# Residue replacements in a minibinder for GemA

The target is the regulatory protein GemA from Hyphomicrobiales.

Target sequence: MVRKSKKQRNAEQRIRQQKNRDMARECKRPTRDDIARTLLWQMIVTAEGRANREAFLAKLRDEVVVQLVRQGFDRKESKAVFEAIASKYRADQPPFRIKRHLHNTVPANTVNQ

Starting binder sequence: NREERNERRLEAMRKEAEEKMKALKEKIKEKKEKGEGEDEEELDELEEQVEQAQELFDVLMDQYDSGEMDVEDAIQLVSLFLFRLDFILSLLQ

The predicted pose of the binder on its target:
Amino acid sequence: MVRKSKKQRNAEQRIRQQKNRDMARECKRPTRDDIARTLLWQMIVTAEGRANREAFLAKLRDEVVVQLVRQGFDRKESKAVFEAIASKYRADQPPFRIKRHLHNTVPANTVNQ
Amino acid sequence: NREERNERRLEAMRKEAEEKMKALKEKIKEKKEKGEGEDEEELDELEEQVEQAQELFDVLMDQYDSGEMDVEDAIQLVSLFLFRLDFILSLLQ
Repeated sequence: MVRKSKKQRNAEQRIRQQKNRDMARECKRPTRDDIARTLLWQMIVTAEGRANREAFLAKLRDEVVVQLVRQGFDRKESKAVFEAIASKYRADQPPFRIKRHLHNTVPANTVNQ
Repeated sequence: NREERNERRLEAMRKEAEEKMKALKEKIKEKKEKGEGEDEEELDELEEQVEQAQELFDVLMDQYDSGEMDVEDAIQLVSLFLFRLDFILSLLQ
């Protein structure tokens, strides 16, 4: 019989959680939600000031809403929220600054430090 | 199995994204070399958008490669990323 005590499982989990917190703190690592928010902003502002903006945003909205409905969200509310967000975003006001350096032969790498 | 299929799908999408970003950079460079002056500002804006896209893609793949993001989340984000790249490419036609 293979038995890991509850105490062993909890201890192993605590070690993993502490290691993850330590690395995240030191690297200032973004979460999935940070990346998703940045991507959403970039997509919405891609067509800013261009004639086909509304067609592009409608296609983006429809793809996002389909996936939201699959998760159980209401279609009409999902469309309304997307449209409200799209009306707010501007290219000259990014939600955050990306501190990514080109990784060449020099030491600049945001992950390994 | 499902995880292996997702990993192969993501790898194919990753290669597609890298190829599209390279093609966009080359197309913008080509247009700037042939460019008449009045398109230069638009090409500079598109070049900046491709650079921002490259930077975000590198962060996204780093999160997946490090294990911070599972393969299903990565597939969803890369598919939206590819949708954006296709739009930028259409602006360069």

Every binding outcome here rests on assessing the interface of a predicted structure, so structures and outcomes are both computed, not measured.

## Step 1: Phenylalanine 81 to methionine and phenylalanine 87 to tyrosine

On the binder's third helix, Phe81 grazes target Leu39, while Phe87 lies against target Thr46, Ala47, Asn52 and Phe56. What happens with methionine at 81 and tyrosine at 87?

Prediction: The calculation favors the pair, and this design becomes the parent sequence. Met81 settles against target Leu39. Tyr87 keeps the ring's contacts and adds a hydrogen bond to the backbone of target Ala51. Either replacement could account for the gain.

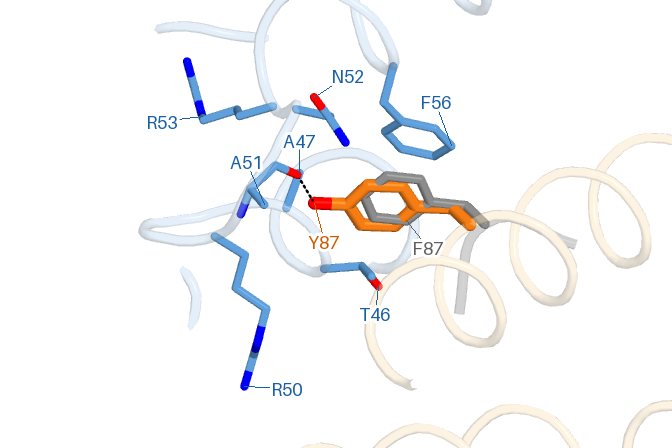
Phenylalanine 87 to tyrosine, with the old side chain gray, the new one orange, and target residues including Thr46, Ala51 and Phe56 blue. In every panel, a dashed line is a polar contact in that particular model; a bond that most other predictions lack is treated as absent in the text.

## Step 2: Tyrosine 87 to leucine

Binder Tyr87 touches target Thr46, Ala47, Asn52 and Phe56 and hydrogen-bonds to Ala51. How does leucine compare?

Prediction: Computed binding goes down sharply, and Tyr87 stays. No reliable bound arrangement emerges, perhaps because leucine has neither the broad ring nor the hydroxyl.

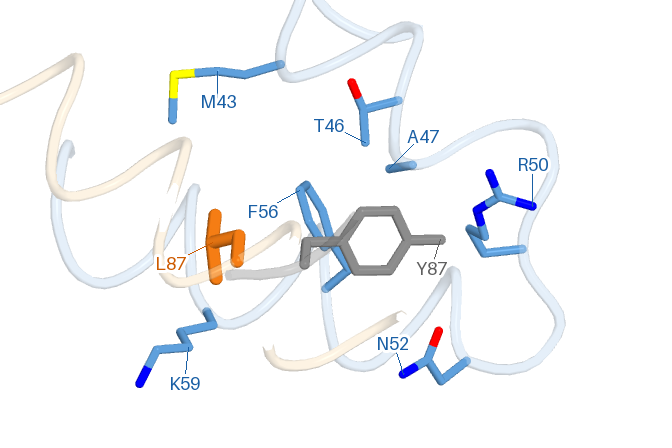
Tyrosine 87 to leucine, near target Thr46, Ala47, Asn52 and Phe56.

## Step 3: Phenylalanine 83 to glutamate

Phe83, on the binder's third helix, sits among target Met43, Phe56, Lys59 and Leu60. What does glutamate do here?

Prediction: The calculation strongly disfavors it, so it is dropped. The binder cannot be placed with confidence. Burying a charge in this mostly nonpolar patch probably costs more than target Lys59 could repay.

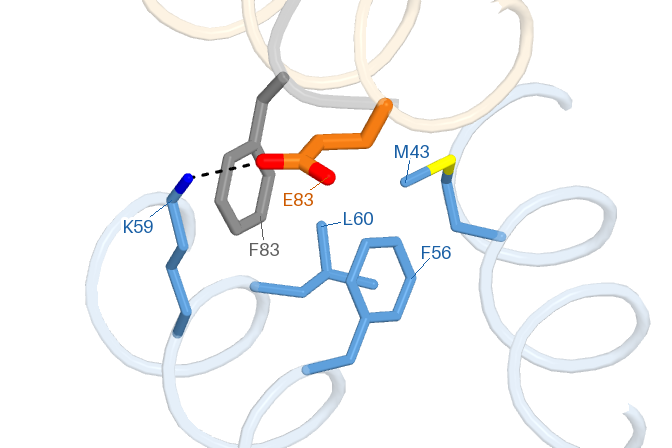
Phenylalanine 83 to glutamate, with target Met43, Phe56, Lys59 and Leu60.

## Step 4: Glutamine 49 to glutamate

Gln49, on the binder's second helix, rests against target Thr46. What follows from making it glutamate?

Prediction: Predicted affinity rises, and Glu49 joins the parent sequence. It still touches target Thr46, now hydrogen-bonds to it, and forms a salt bridge with target Arg50. A negative charge on a similarly shaped side chain appears to suit these polar neighbors.

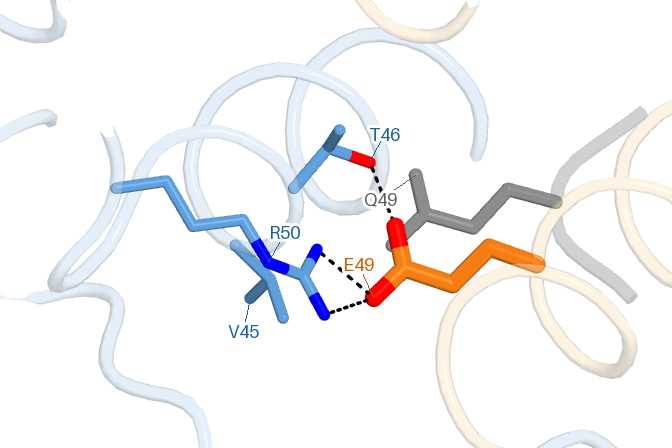
Glutamine 49 to glutamate, beside target Val45, Thr46 and Arg50.

## Step 5: Leucine 56 to threonine

From the binder's second helix, Leu56 reaches target Ile35, Thr38 and Leu39. How does threonine fare?

Prediction: The replacement is predicted to destabilize the complex and is not kept. Thr56 retains only the contact with target Leu39, suggesting that a shorter, more polar side chain covers this surface poorly.

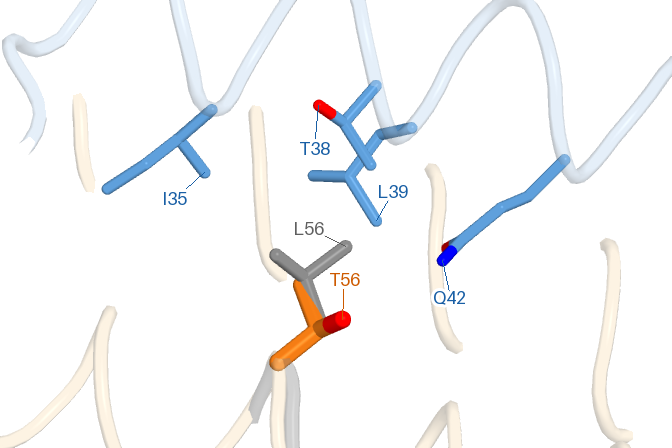
Leucine 56 to threonine, with target Ile35, Thr38, Leu39 and Gln42.

## Step 6: Arginine 84 to leucine

Arg84, on the binder's third helix, hydrogen-bonds to target Gln42 and Thr46 and lies along Gln42 and Met43. What is the effect of leucine?

Prediction: Computed binding holds about steady, and the parent sequence keeps arginine. Leu84 presses against target Gln42, Met43 and Thr46, while binder Glu49 loses its salt bridge. Nonpolar packing may offset the lost polar interactions.

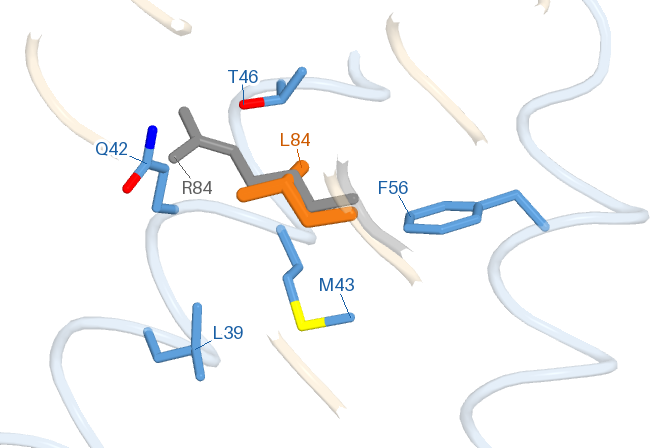
Arginine 84 to leucine, near target Gln42, Met43 and Thr46.

## Step 7: Glutamate 68 to arginine and leucine 80 to isoleucine

Glu68, in a binder loop, forms a salt bridge with target Arg29. Leu80, on the binder's third helix, touches target Leu39 and Met43. What do arginine at 68 and isoleucine at 80 do together?

Prediction: Predicted affinity falls steeply, and neither is kept. Arg68 brings a like charge against target Arg29, and Ile80 touches target Met43 but no longer Leu39. Repulsion and altered packing are both plausible causes, and this step cannot separate them.

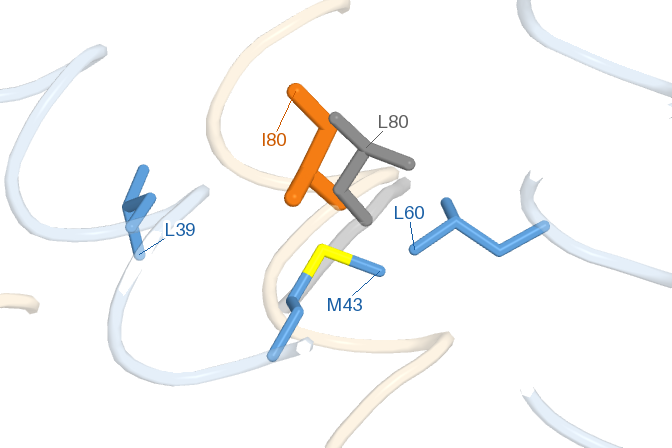
Leucine 80 to isoleucine, with target Leu39, Met43 and Leu60.

## Step 8: Leucine 60 to isoleucine

Leu60 of the binder's second helix only brushes target Ile35. What changes with its isomer, isoleucine?

Prediction: The calculation disfavors it, so leucine remains. Ile60 meets target Ile35 more fully, but binder Leu56 loses touch with target Thr38. Branching nearer the backbone may disturb the neighboring fit.

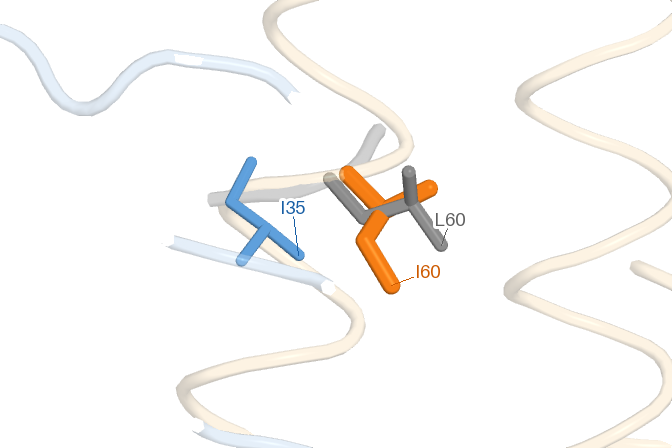
Leucine 60 to isoleucine, beside target Ile35.

## Step 9: Valine 59 to alanine

Val59, also on the binder's second helix, leans on target Ile35. How does alanine compare?

Prediction: Computed binding goes down, and valine is retained. Ala59 still touches target Ile35, though it probably buries less of it. Farther away, binder Leu91 loses contact with target Ala51.

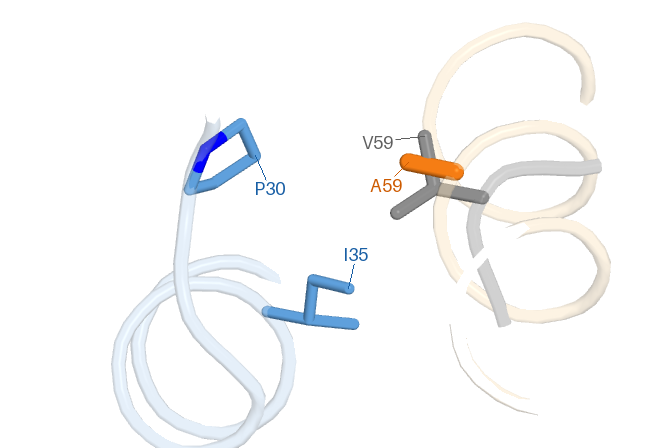
Valine 59 to alanine, near target Pro30 and Ile35.

## Step 10: Glutamate 48 to aspartate

Glu48, on the binder's second helix, has no consistent partner on the target. What does shortening it to aspartate do?

Prediction: Predicted affinity is essentially unchanged, and the parent sequence stands. Asp48 makes no lasting contact either, as expected for a position outside the interface.

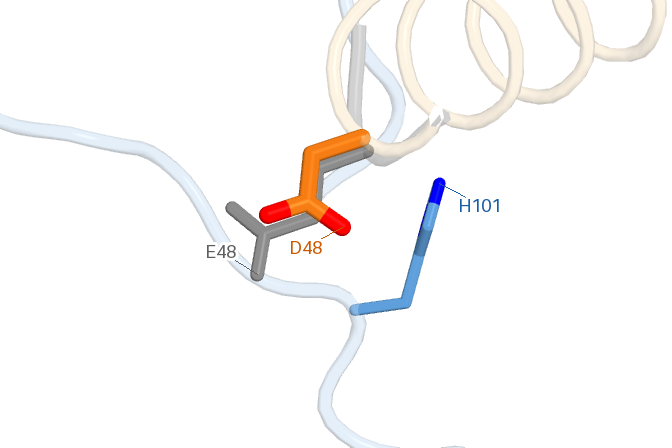
Glutamate 48 to aspartate, shown with target His101.

## Step 11: Leucine 56 to phenylalanine

Binder Leu56 lies against target Ile35, Thr38 and Leu39. What happens when phenylalanine takes its place?

Prediction: The replacement is predicted to destabilize the complex greatly and is discarded. Phe56 touches target Thr38 and Gln42, giving up Ile35 and Leu39. Binder Phe83 also loses target Phe56, and binder Glu49 and Ile88 stop packing against target Thr46. The ring may be too bulky, shifting the wider interface.

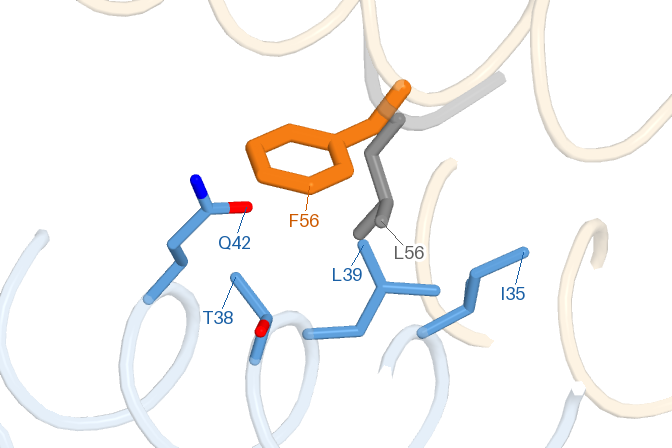
Leucine 56 to phenylalanine, with target Ile35, Thr38, Leu39 and Gln42.

## Step 12: Tyrosine 87 to phenylalanine

Binder Tyr87 contacts target Thr46, Ala47, Asn52 and Phe56 and bonds to the Ala51 backbone. What follows from restoring the original phenylalanine?

Prediction: Predicted affinity falls far, so tyrosine stays. The model finds no dependable placement for the binder. Only the hydroxyl is removed, which suggests that its hydrogen bond matters in this parent sequence and contributed in step 1.

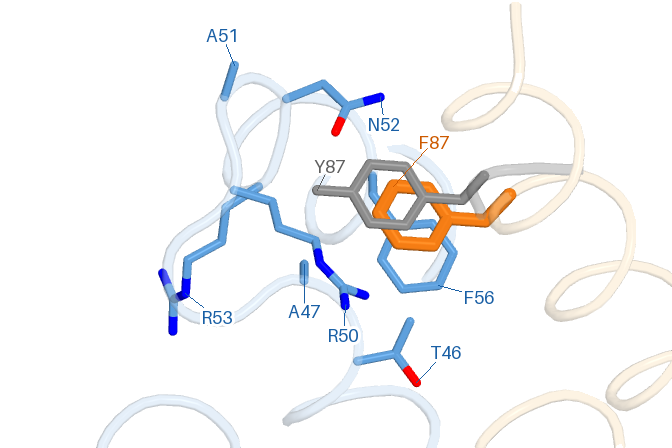
Tyrosine 87 to phenylalanine, near target Thr46, Ala51, Asn52 and Phe56.

## Step 13: Tyrosine 87 to methionine

The same binder tyrosine lies between target Thr46 and Phe56, beside the loop carrying Ala51. How does flexible methionine fare there?

Prediction: It is heavily disfavored by the calculation and set aside. The bound arrangement is too uncertain to read contacts from, but methionine presumably cannot replace the ring and its hydrogen-bonding tip.

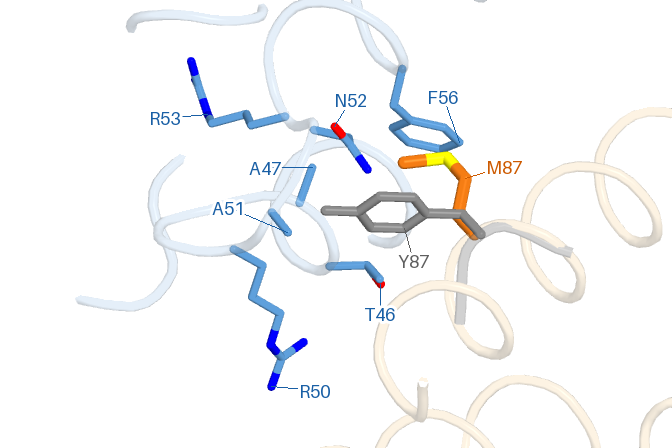
Tyrosine 87 to methionine, with the variant laid onto the earlier design's pose near target Thr46, Ala51 and Phe56.

## Step 14: Phenylalanine 83 to methionine

Binder Phe83 is surrounded by target Met43, Phe56, Lys59 and Leu60. How does methionine fare at this position?

Prediction: The replacement is predicted to stabilize the complex and enters the parent sequence. Met83 has the same partners, so the contacts alone do not explain the gain. A flexible nonpolar chain may fit the patch more comfortably than a rigid ring.

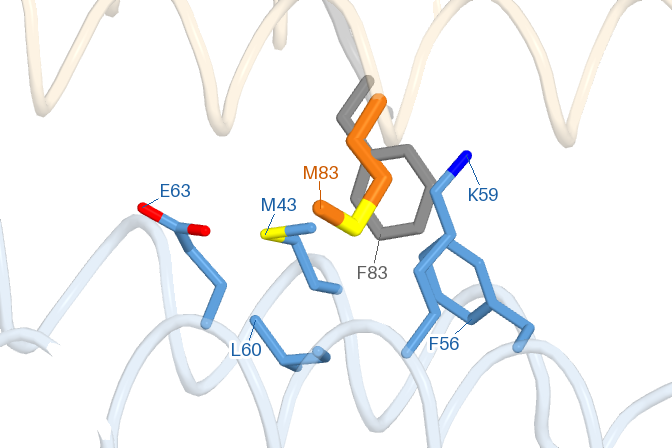
Phenylalanine 83 to methionine, among target Met43, Phe56, Lys59 and Leu60.

## Step 15: Lysine 15 to alanine and valine 59 to alanine

Lys15, on the binder's first helix, makes no regular target contact, while binder Val59 touches target Ile35. What if both become alanine?

Prediction: Computed binding stays about level, and neither is adopted. Ala15 remains out of contact, Ala59 only skims target Ile35, and binder Asp62 loses a salt bridge to target Arg29. The contacts do not explain the difference from step 9, which had neither Ala15 nor Met83.

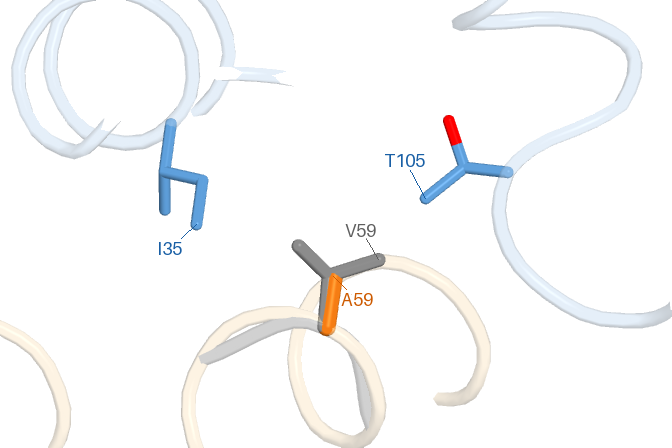
Valine 59 to alanine, with the old binder laid onto the new pose and target Ile35 and Thr105 drawn.

## Step 16: Glutamate 45 to lysine

Glu45, on the binder's second helix, forms a salt bridge with target Arg50. What does reversing its charge with lysine do?

Prediction: The calculation shows no clear preference, and Glu45 remains. Lys45 makes only glancing contact with target Arg50. The bridge may be dispensable because binder Glu49 pairs with the same arginine.

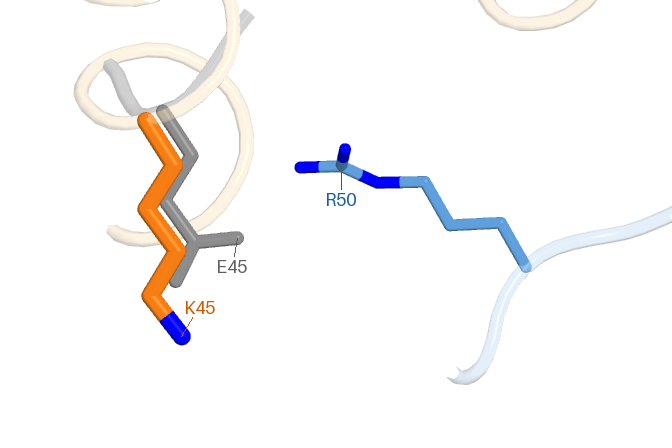
Glutamate 45 to lysine, beside target Arg50.

## Step 17: Leucine 56 to threonine

Binder Leu56 still touches target Ile35, Thr38 and Leu39. How does threonine compare now that the parent sequence carries Met83?

Prediction: Predicted affinity falls, as in step 5, and leucine is kept. Thr56 hydrogen-bonds to target Gln42 but gives up leucine's packing, and binder Asp62 loses its bridge to target Arg29. The new bond apparently cannot repay those losses.

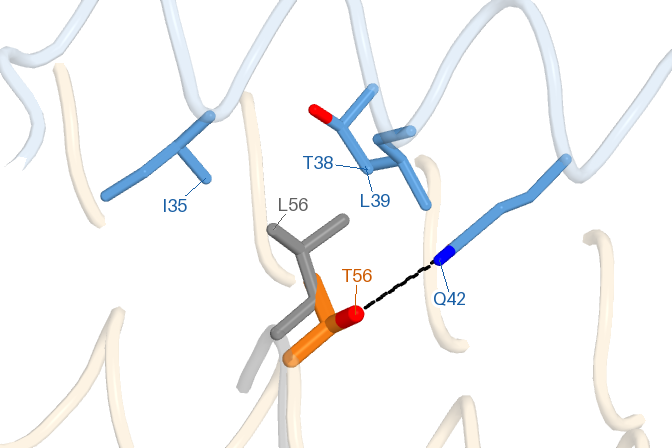
Leucine 56 to threonine, near target Ile35, Thr38, Leu39 and Gln42.

## The design with replacements at 49, 81, 83 and 87

The best design combines glutamine 49 to glutamate, phenylalanine 81 to methionine, phenylalanine 83 to methionine and phenylalanine 87 to tyrosine. The calculation strongly favors it over the start and models its interface with confidence.

Final binder sequence: NREERNERRLEAMRKEAEEKMKALKEKIKEKKEKGEGEDEEELDELEEEVEQAQELFDVLMDQYDSGEMDVEDAIQLVSLMLMRLDYILSLLQ

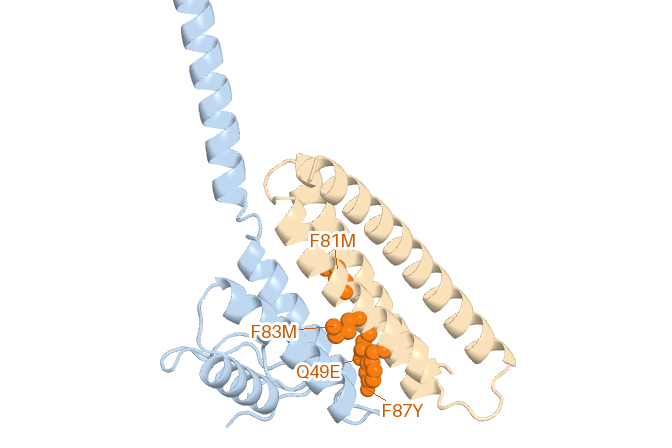
The whole final complex, with the target pale blue, the binder pale orange, and side chains that differ from the start as orange spheres.

## What GemA wants from a binder

The predictions favor a largely nonpolar interface carried by the binder's second and third helices. At binder position 87 they prefer tyrosine, whose ring meets target Phe56 and whose hydroxyl can reach the target Ala51 backbone. Position 83 suits a nonpolar side chain, methionine more than phenylalanine. Position 56 suits leucine, facing target Ile35, Thr38 and Leu39. Nearby, binder Leu60 is preferred to isoleucine, and Val59 is safer than alanine, though that evidence is mixed.

Around this core, the predictions favor binder Glu49 opposite target Arg50, and support keeping binder Glu68 and Leu80, which were only changed together. Binder positions 45, 48 and 84 tolerate the replacements tried. The changes to avoid, judging by computed binding, are giving up tyrosine at 87, burying an acid at 83, putting a short polar or bulky aromatic residue at 56, and possibly placing a positive charge beside target Arg29.